Mutating a minibinder against a winged helix protein

The surface covered by this binder is largely helical, with leucines, a methionine and aromatic rings interspersed with arginines and aspartates. It belongs to a winged helix DNA-binding domain-containing protein from Actinomycetes, and the sequence used may be just one domain.

Target: MAEKPRKGPGEEEGRAGSETWAAKPADLAGMGASAASEVDIDPVIHAQARLRIMATLAAVPVGDELHFPRLRELLDMTAGNLSTHLSKLEGAGYVQQNKTYAGRSPATFLALTPEGRVAFERYVRNLRSLLDA

Starting design, 90 residues: QKISAEEKKKLLFELFLALLDIEEINKKIANYMKNPKESRKEISKKVKEFEKAFNSGDFEKFLESVLESGSYSETFLSFVKKFLAFLKKN

The two are predicted to dock like this:
């Protein structure tokens, strides 16, 4: 019962999120011949905002969903920034948005697709492989 | 186009920061499940701490302290050990 996120504070301006790393997949491919052929860093996931979204949703049990305002609060993102990145993740097939109602209010709930969970697990595995090189 | 060892170190550190983001998010979600009221702190503060240590020139010593801190998952500490091994070779 208390395990499922229900509601967040609603739509409010979040604190400014900070992006602190920006290594691009193309730069990573130049790091070493031995790792390059087996390592494919997914550029949709390899952005700080989208990685944080994917990791948060991966922590939600399969079959459960996270309410948009809660996701926004957990990540300290503005609603616009979060919505933009969710749309990109949805376009890649990694996130599903379930738009419905919580009582009378519109509500959006989010979860990883099965493809998104596999892609996230592969992303983490690929990062590990680059550190092992 | 071959990259220098210093450029490689910088790129590997940025990959390491991605893994740190995942670790901090997992910690935040675990805390949220235990006590939802306390899960509101910013994730980025820890990442900035690691960045400061990386740029200060004592990053290896900082990572050794991370191994001893008791504040991180064994999965994350395995990544710390691997990065530390890389740094000691280069």
């Amino acid at each position: 019962m208390a395990e499922k996120p229900r509601k967040g504070p609603g739509e409010e301006e979040g604190r400014a999120g900070s992006e602190t790393w920006a290594a691009k997949p193309a730069d990573l491919a130049g790091m070493g011949a031995s790792a390059a052929s087996e390592v494919d860093i997914d550029p949709v996931i390899h952005a700080q905002a989208r990685l944080r979204i994917m990791a948060t949703l991966a922590a939600v049990p399969v079959g459960d969903e996270l309410h948009f305002p809660r996701l926004r609060e957990l990540l300290d993102m503005t609603a616009g920034n979060l919505s933009t990145h969710l749309s990109k993740l949805e376009g890649a097939g990694y996130v599903q948005q379930n738009k419905t109602y919580a009582g009378r209010s519109p509500a959006t709930f989010l979860a990883l697709t099965p493809e998104g969970r596999v892609a996230f697990e592969r992303y983490v595995r690929n990062l590990r492989s680059l550190l092992d090189a | 186009q071959k990259i220098s060892a210093e450029e490689k170190k910088k790129l590997l550190f940025e990959l390491f920061l991605a893994l740190l983001d995942i670790e901090e998010i997992n910690k935040k979600i675990a805390n949220y499940m235990k006590n939802p009221k306390e899960s509101r702190k910013e994730i980025s503060k820890k990442v900035k701490e690691f960045e400061k240590a990386f740029n200060s020139g004592d990053f290896e010593k900082f990572l050794e302290s991370v191994l001893e801190s008791g504040s991180y998952s064994e999965t994350f500490l395995s990544f710390v050990k691997k990065f530390l091994a890389f740094l000691k070779k280069n």

The binder lays its long first helix across this surface, with further contacts from helices 2 and 4. All structures and effects on binding are computed rather than measured. Each step mutates the working design, the best one so far. Residues are the binder's unless marked as the target's.

1. We begin with methionine in place of Leu11, isoleucine in place of Leu12, leucine in place of Ile22 and glutamine in place of Glu51. On helix 1, both leucines touch target Met31 and Ile22 meets target Leu51 and Phe120; Glu51, on helix 2, grazes target Thr20. Carrying these mutations, the modelled complex appears far less stable. No reliable pose emerges, so the cause is unclear.

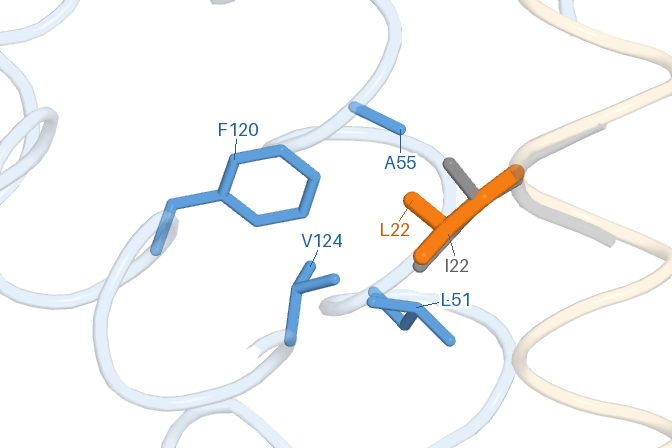
Leucine (orange) in place of Ile22 (gray), overlaid on the earlier pose with target Leu51 and Phe120 (blue). Dashes in these pictures mark polar contacts in a single prediction; the discussion ignores those that don't recur across predictions.

2. Next come threonine in place of Lys8, which brushes target Met31, and glutamate in place of Lys48, which has no consistent contact. The pair greatly weakens predicted binding. The binder cannot be placed with confidence, and such sparse original contacts do not explain why.

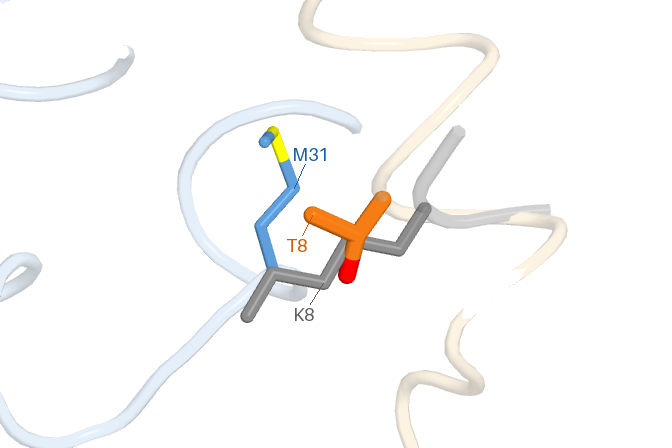
Threonine in place of Lys8, overlaid on the earlier pose with target Met31.

3. Glutamate goes in place of Tyr32 and phenylalanine in place of Glu42. The tyrosine lies against target Arg70 and Leu74, hydrogen-bonding to the arginine; Glu42 sits near the like-charged target Asp76. This variant underperforms the working design in the prediction. Its pose is uncertain, but losing the tyrosine may outweigh any relief of repulsion.

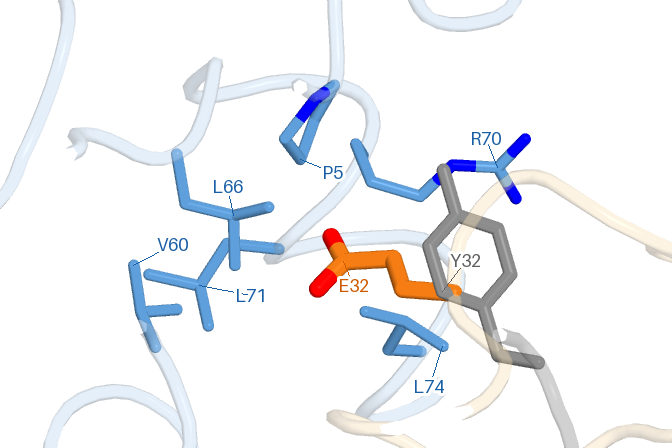
Glutamate in place of Tyr32, overlaid on the earlier pose with target Arg70 and Leu74.

4. Helix 1 takes alanine in place of Leu15, valine in place of Asp21, serine in place of Ile29 and arginine in place of Ala30. Leu15 touches target Leu28, Leu127 and Leu130; Asp21 makes polar bonds with target Trp21, Gln48 and Arg52; Ile29 meets target Thr56, Ala59 and Leu74; Ala30 has no regular partner. In the calculations, the set appears to boost binding, and it is kept. The binder shifts, Val21 settles against target Leu51, and Ala15 and Ser29 make only glancing contact. Smaller side chains may let the helix reseat, though no mutation can be credited alone.

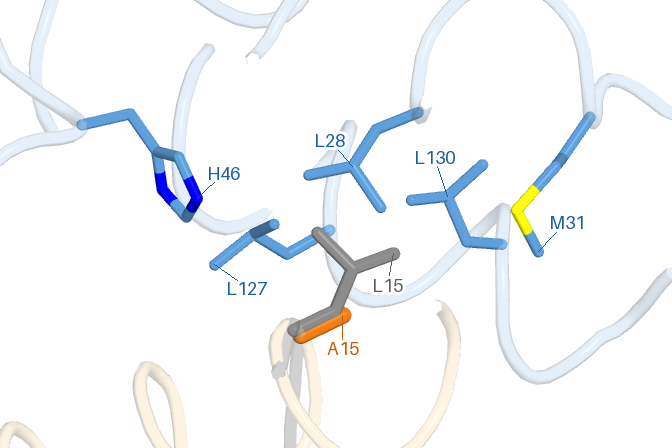
Alanine in place of Leu15, with target Leu28, Leu127 and Leu130.

5. Helix 2 receives methionine in place of Arg40 and glutamate in place of Ser44. Arg40 runs along target residues Glu73 to Asp76, forming a salt bridge with the last, while Ser44 now lacks a steady partner. With both mutations, the modelled complex appears more stable, and they carry forward. Met40 rests on target Leu75 and Glu44 pairs with target Arg52, plausibly restoring the countercharge that Asp21 once supplied.

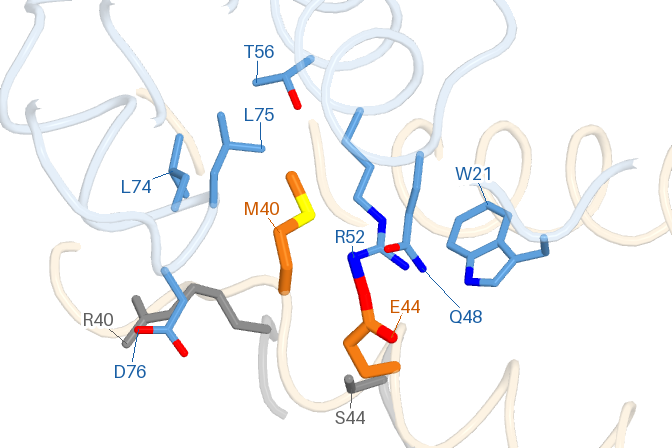
Methionine in place of Arg40 and glutamate in place of Ser44, with target Arg52, Leu75 and Asp76.

6. This step puts leucine in place of Asn26, glutamine in place of Pro36, isoleucine in place of Glu51 and histidine in place of Lys82. Asn26 and Pro36 skim target Ala59 and Arg70 respectively, Glu51 is unengaged, and Lys82, on helix 4, pairs with target Asp132. The set sharply weakens predicted binding. Leu26 and Gln36 reach target Ala59 and Leu74, but the salt bridge disappears, as does a hydrogen bond from Glu14; those losses may dominate.

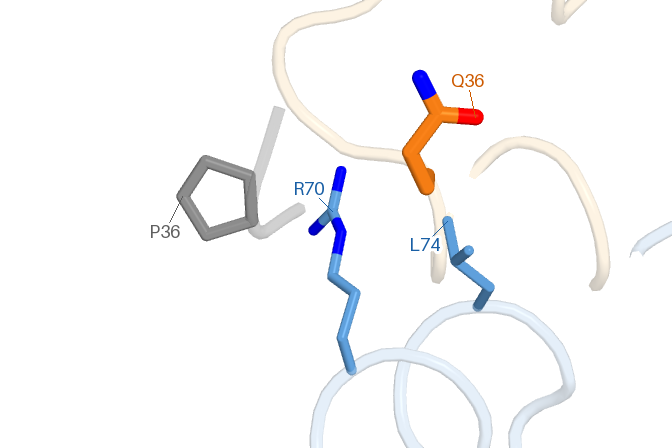
Glutamine in place of Pro36, with the earlier binder overlaid on the new pose, beside target Arg70 and Leu74.

7. Now we have glycine in place of Ala15, which lightly touches the target's leucines, and glutamate in place of Tyr32, which leans on target Thr56 and Leu74. The variant is predicted to fall far short of the working design. It has no dependable pose; glycine may loosen the helix, and glutamate probably cannot replace the ring's packing.

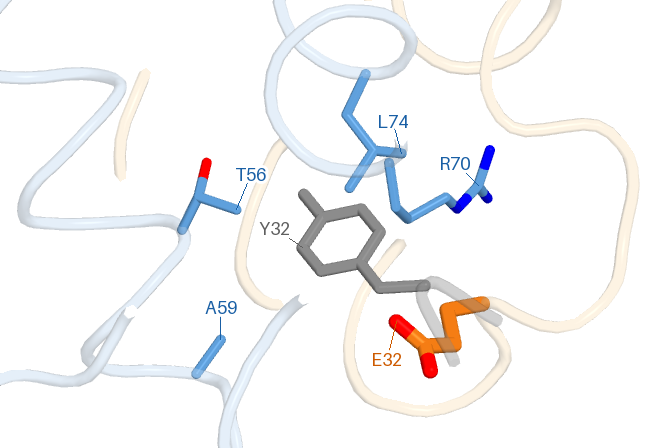
Glutamate in place of Tyr32, overlaid on the earlier pose with target Thr56 and Leu74.

8. Arginine goes in place of Lys8, phenylalanine in place of Leu19, glutamine in place of Ser29 and tyrosine in place of Glu51. Lys8 contacts target Met31, Leu19 contacts target Leu127 and Arg128, and the others touch little. By the calculations, binding appears severely compromised. Phe19 adds target Val124, and Arg8 and Gln29 bond to the target backbone, but the binder moves and Glu14 leaves target Trp21 and Ala22. Added bulk may displace the helix.

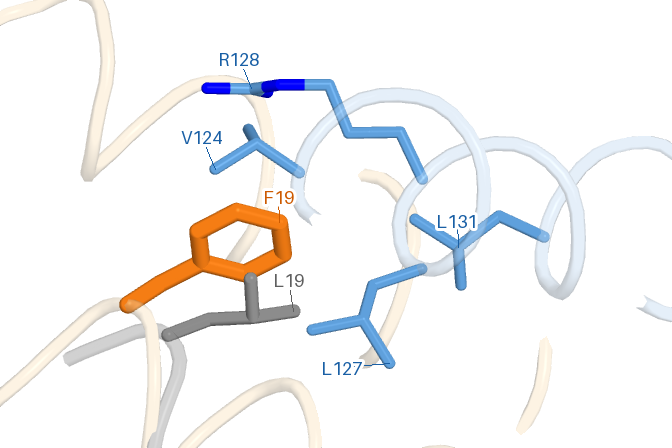
Phenylalanine in place of Leu19, with target Val124, Leu127 and Arg128.

9. The mutations are alanine in place of Leu12, which lies against target Met31, Leu130 and Leu131, and glutamate in place of Thr75, on helix 4, which just reaches target Arg128. Carrying them, the modelled complex appears more stable, and both stay. Ala12 retains target Leu131, Glu75 lies along target Arg128, Leu11 gains target Val39, and Glu14 trades its bonds to the target backbone for one to target His46. A closer fit and complementary charge could both contribute.

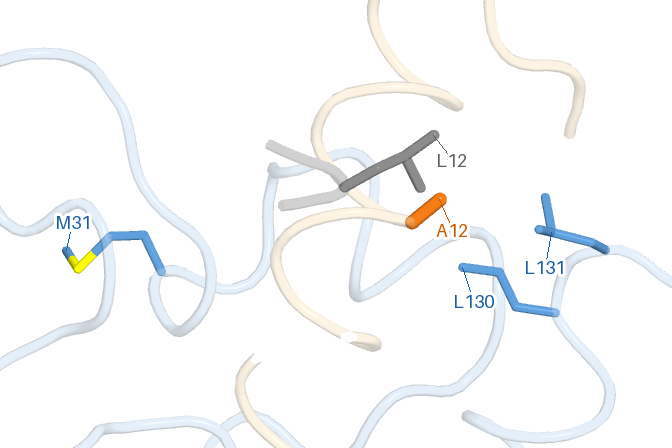
Alanine in place of Leu12, with target Met31, Leu130 and Leu131.

10. Next are phenylalanine in place of Glu51, which grazes target Ala22 and Gln48, and proline in place of Glu75, the neighbour of target Arg128. Together they greatly weaken predicted binding. Neither newcomer holds a contact, and Tyr32 loses a hydrogen bond to the backbone of target Leu74. Proline may also disturb helix 4.

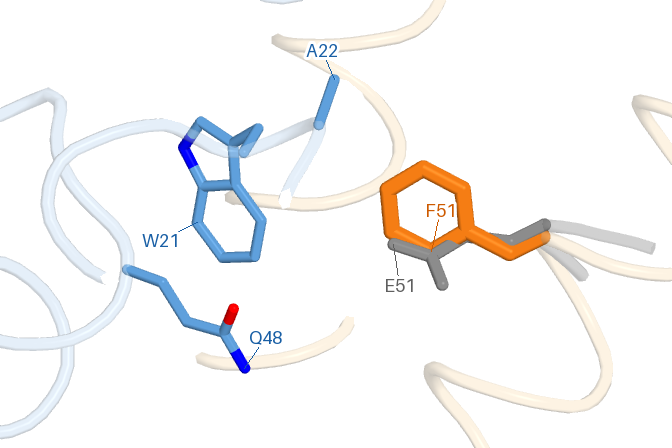
Phenylalanine in place of Glu51, with target Trp21, Ala22 and Gln48.

11. Leucine goes in place of Ile3, a loop residue brushing target Ala35 and Val39, and isoleucine in place of Asn26, currently without a partner. The pair outperforms the working design in the prediction and is retained. Leu3 sits against target Ala35, Ile26 against target Ala55 and Phe120, and Ile25 gains target Arg52. The likely benefit is a longer nonpolar contact surface.

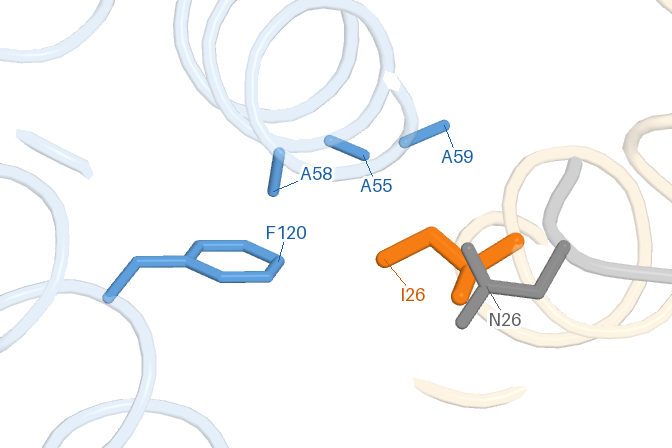
Isoleucine in place of Asn26, with target Ala55 and Phe120.

12. This step brings serine in place of Ile25, which covers target Arg52 and Ala55, and proline in place of Glu44, that arginine's salt-bridge partner. In the calculations, binding appears badly compromised. Ser25 hardly reaches the target, the bridge is gone, and the binder shifts, taking Ile26 off target Phe120. Lost packing, lost charge and a proline within helix 2 could each be responsible.

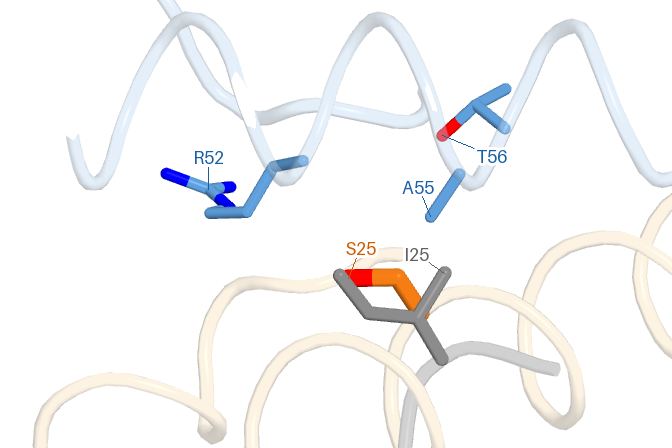
Serine in place of Ile25, with target Arg52, Ala55 and Thr56.

13. Alanine in place of Ile25 comes with tyrosine in place of Glu75, changing the residues that meet target Arg52, Ala55 and Arg128. So mutated, the modelled complex appears much less stable. Both new side chains merely graze the target, and in the altered pose Leu11 leaves target Val39 and Ile41. Alanine suits a helix but may be too short here.

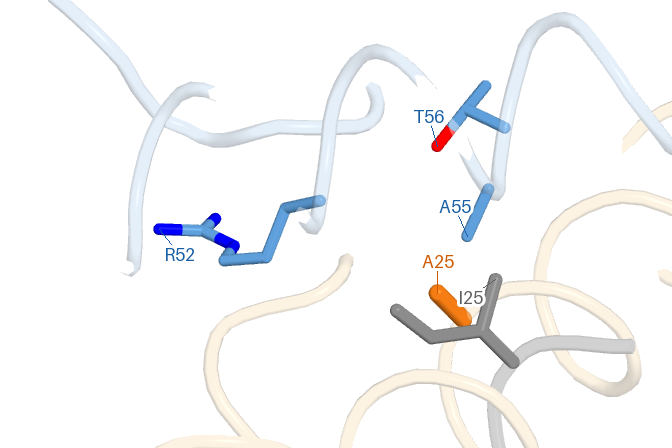
Alanine in place of Ile25, with target Arg52, Ala55 and Thr56.

14. Now tyrosine goes in place of Ile25 and phenylalanine in place of Met40. Both original residues touch target Arg52, and Met40 also touches target Leu75. The pair strongly weakens predicted binding. Tyr25 hydrogen-bonds to target Arg52 and reaches target Leu75, but Phe40 finds no lasting contact and the binder moves, costing Leu3 and Leu11 contacts. The rings may be too bulky for the previous seating.

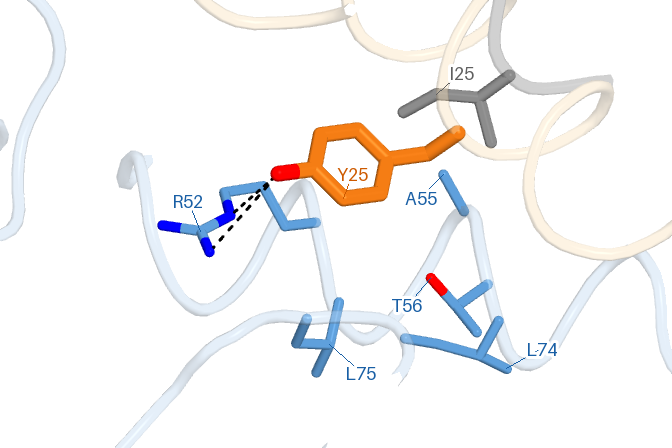
Tyrosine in place of Ile25, with target Arg52, Ala55 and Leu75.

15. Helix 1 takes tyrosine in place of Glu14 and lysine in place of Leu19. Glu14 touches target Leu28 and Met31 and bonds to target His46; Leu19 rests on target Leu127 and Arg128. The variant is predicted to trail the working design by a wide margin. The pose changes, with Tyr14 against target Trp21 and Ala23 and Lys19 scarcely engaged. Losing the histidine bond and bringing charge to a nonpolar patch are both plausible costs.

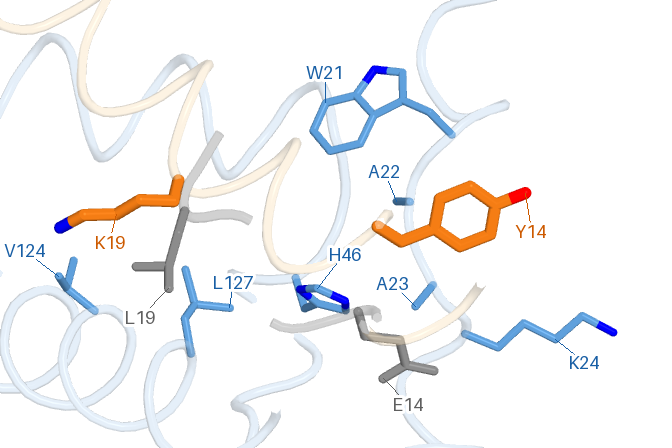
Tyrosine in place of Glu14 and lysine in place of Leu19, with target Trp21, His46 and Leu127.

16. Tyrosine in place of Glu14 is joined by methionine in place of Leu17, phenylalanine in place of Leu19 and threonine in place of Glu51. Glu14 and Leu19 have the contacts just described, Leu17 lies on target Trp21, and Glu51 is free. By the calculations, binding appears heavily compromised. Without a trustworthy pose, crowding by the two rings is only a guess.

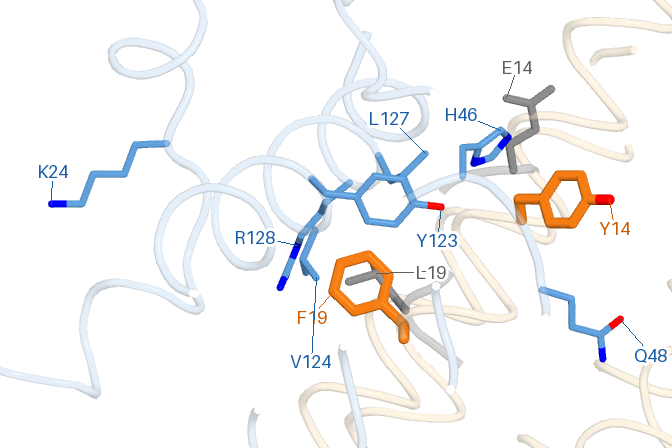
Tyrosine in place of Glu14 and phenylalanine in place of Leu19, overlaid on the earlier pose with target His46, Leu127 and Arg128.

17. Here we have arginine in place of Lys10, phenylalanine in place of Glu14, histidine in place of Glu44 and arginine in place of Lys82. Their respective target partners include Met31, His46, Arg52 and Asp132. Carrying this set, the modelled complex appears less stable. Arg10 pairs with target Asp27, Arg82 keeps the bridge to target Asp132, and Phe14 meets target Trp21, while His44 only skims target Arg52. These contacts probably fail to repay the two glutamates' polar bonds.

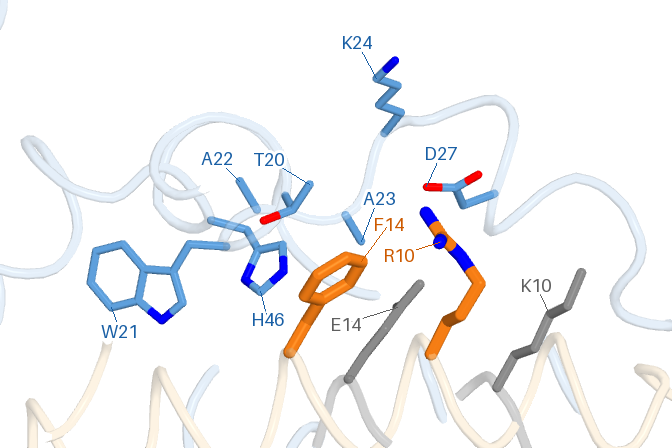
Phenylalanine in place of Glu14 and arginine in place of Lys10, with target Trp21, Asp27 and His46.

18. Phenylalanine goes in place of Ile22 and tryptophan in place of Ile26. The isoleucines share target Phe120 and touch target Leu51 and Ala55 respectively. The pair greatly weakens predicted binding. Phe22 exchanges target Leu51 for target Val124, and Trp26 moves to target Ala58 and Ala59, suggesting that large rings do not fit where the isoleucines sit.

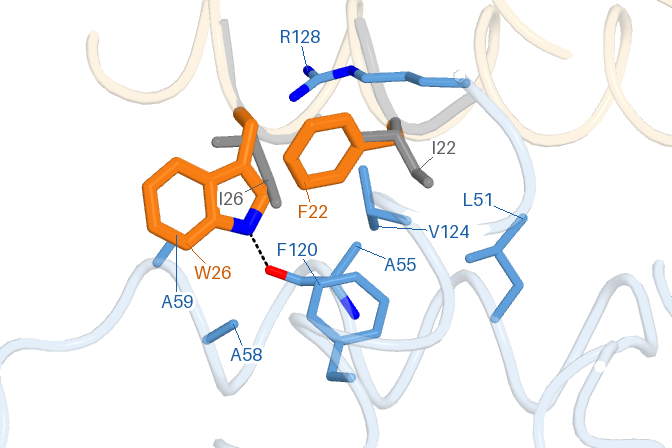
Phenylalanine in place of Ile22 and tryptophan in place of Ile26, with target Leu51, Ala55, Ala59 and Phe120.

The best design is that of step 11, combining the mutations of steps 4, 5, 9 and 11. Its interface is modelled with confidence, and its predicted binding is far better than the starting design's.

Final design: QKLSAEEKKKLAFEAFLALLVIEEIIKKSRNYMKNPKESMKEIEKKVKEFEKAFNSGDFEKFLESVLESGSYSEEFLSFVKKFLAFLKKN

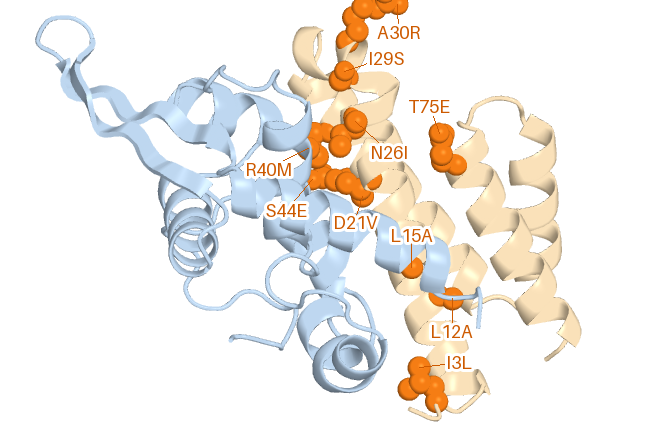
The final complex, with the target pale blue, the binder pale orange and side chains that differ from the start as orange spheres.

Because every step changes several residues, preferences at single positions remain inferences. The predictions favor an aliphatic face on helix 1: Val21, Ile22, Ile25 and Ile26 over target Leu51, Arg52, Ala55 and Phe120, with Leu11 against target Val39 and Ile41 and Leu19 against target Leu127. Alanine appears sufficient at positions 12 and 15, opposite the target's leucines. Further along, Tyr32 and Met40 cover target Leu74 and Leu75, and the phenylalanines of helix 4 gather on target Leu131.

Around that core, the predictions favor matched polar partners: Glu14 for target His46, Glu44 for target Arg52, Glu75 beside target Arg128 and Lys82 for target Asp132. They disfavor designs with aromatic rings at 14, 19, 22, 25, 26 or 40, a small residue at 25, glutamate at 32, or a new glycine or proline within the helices. An added contact is no guarantee of better predicted binding, particularly when existing ones are lost along with it.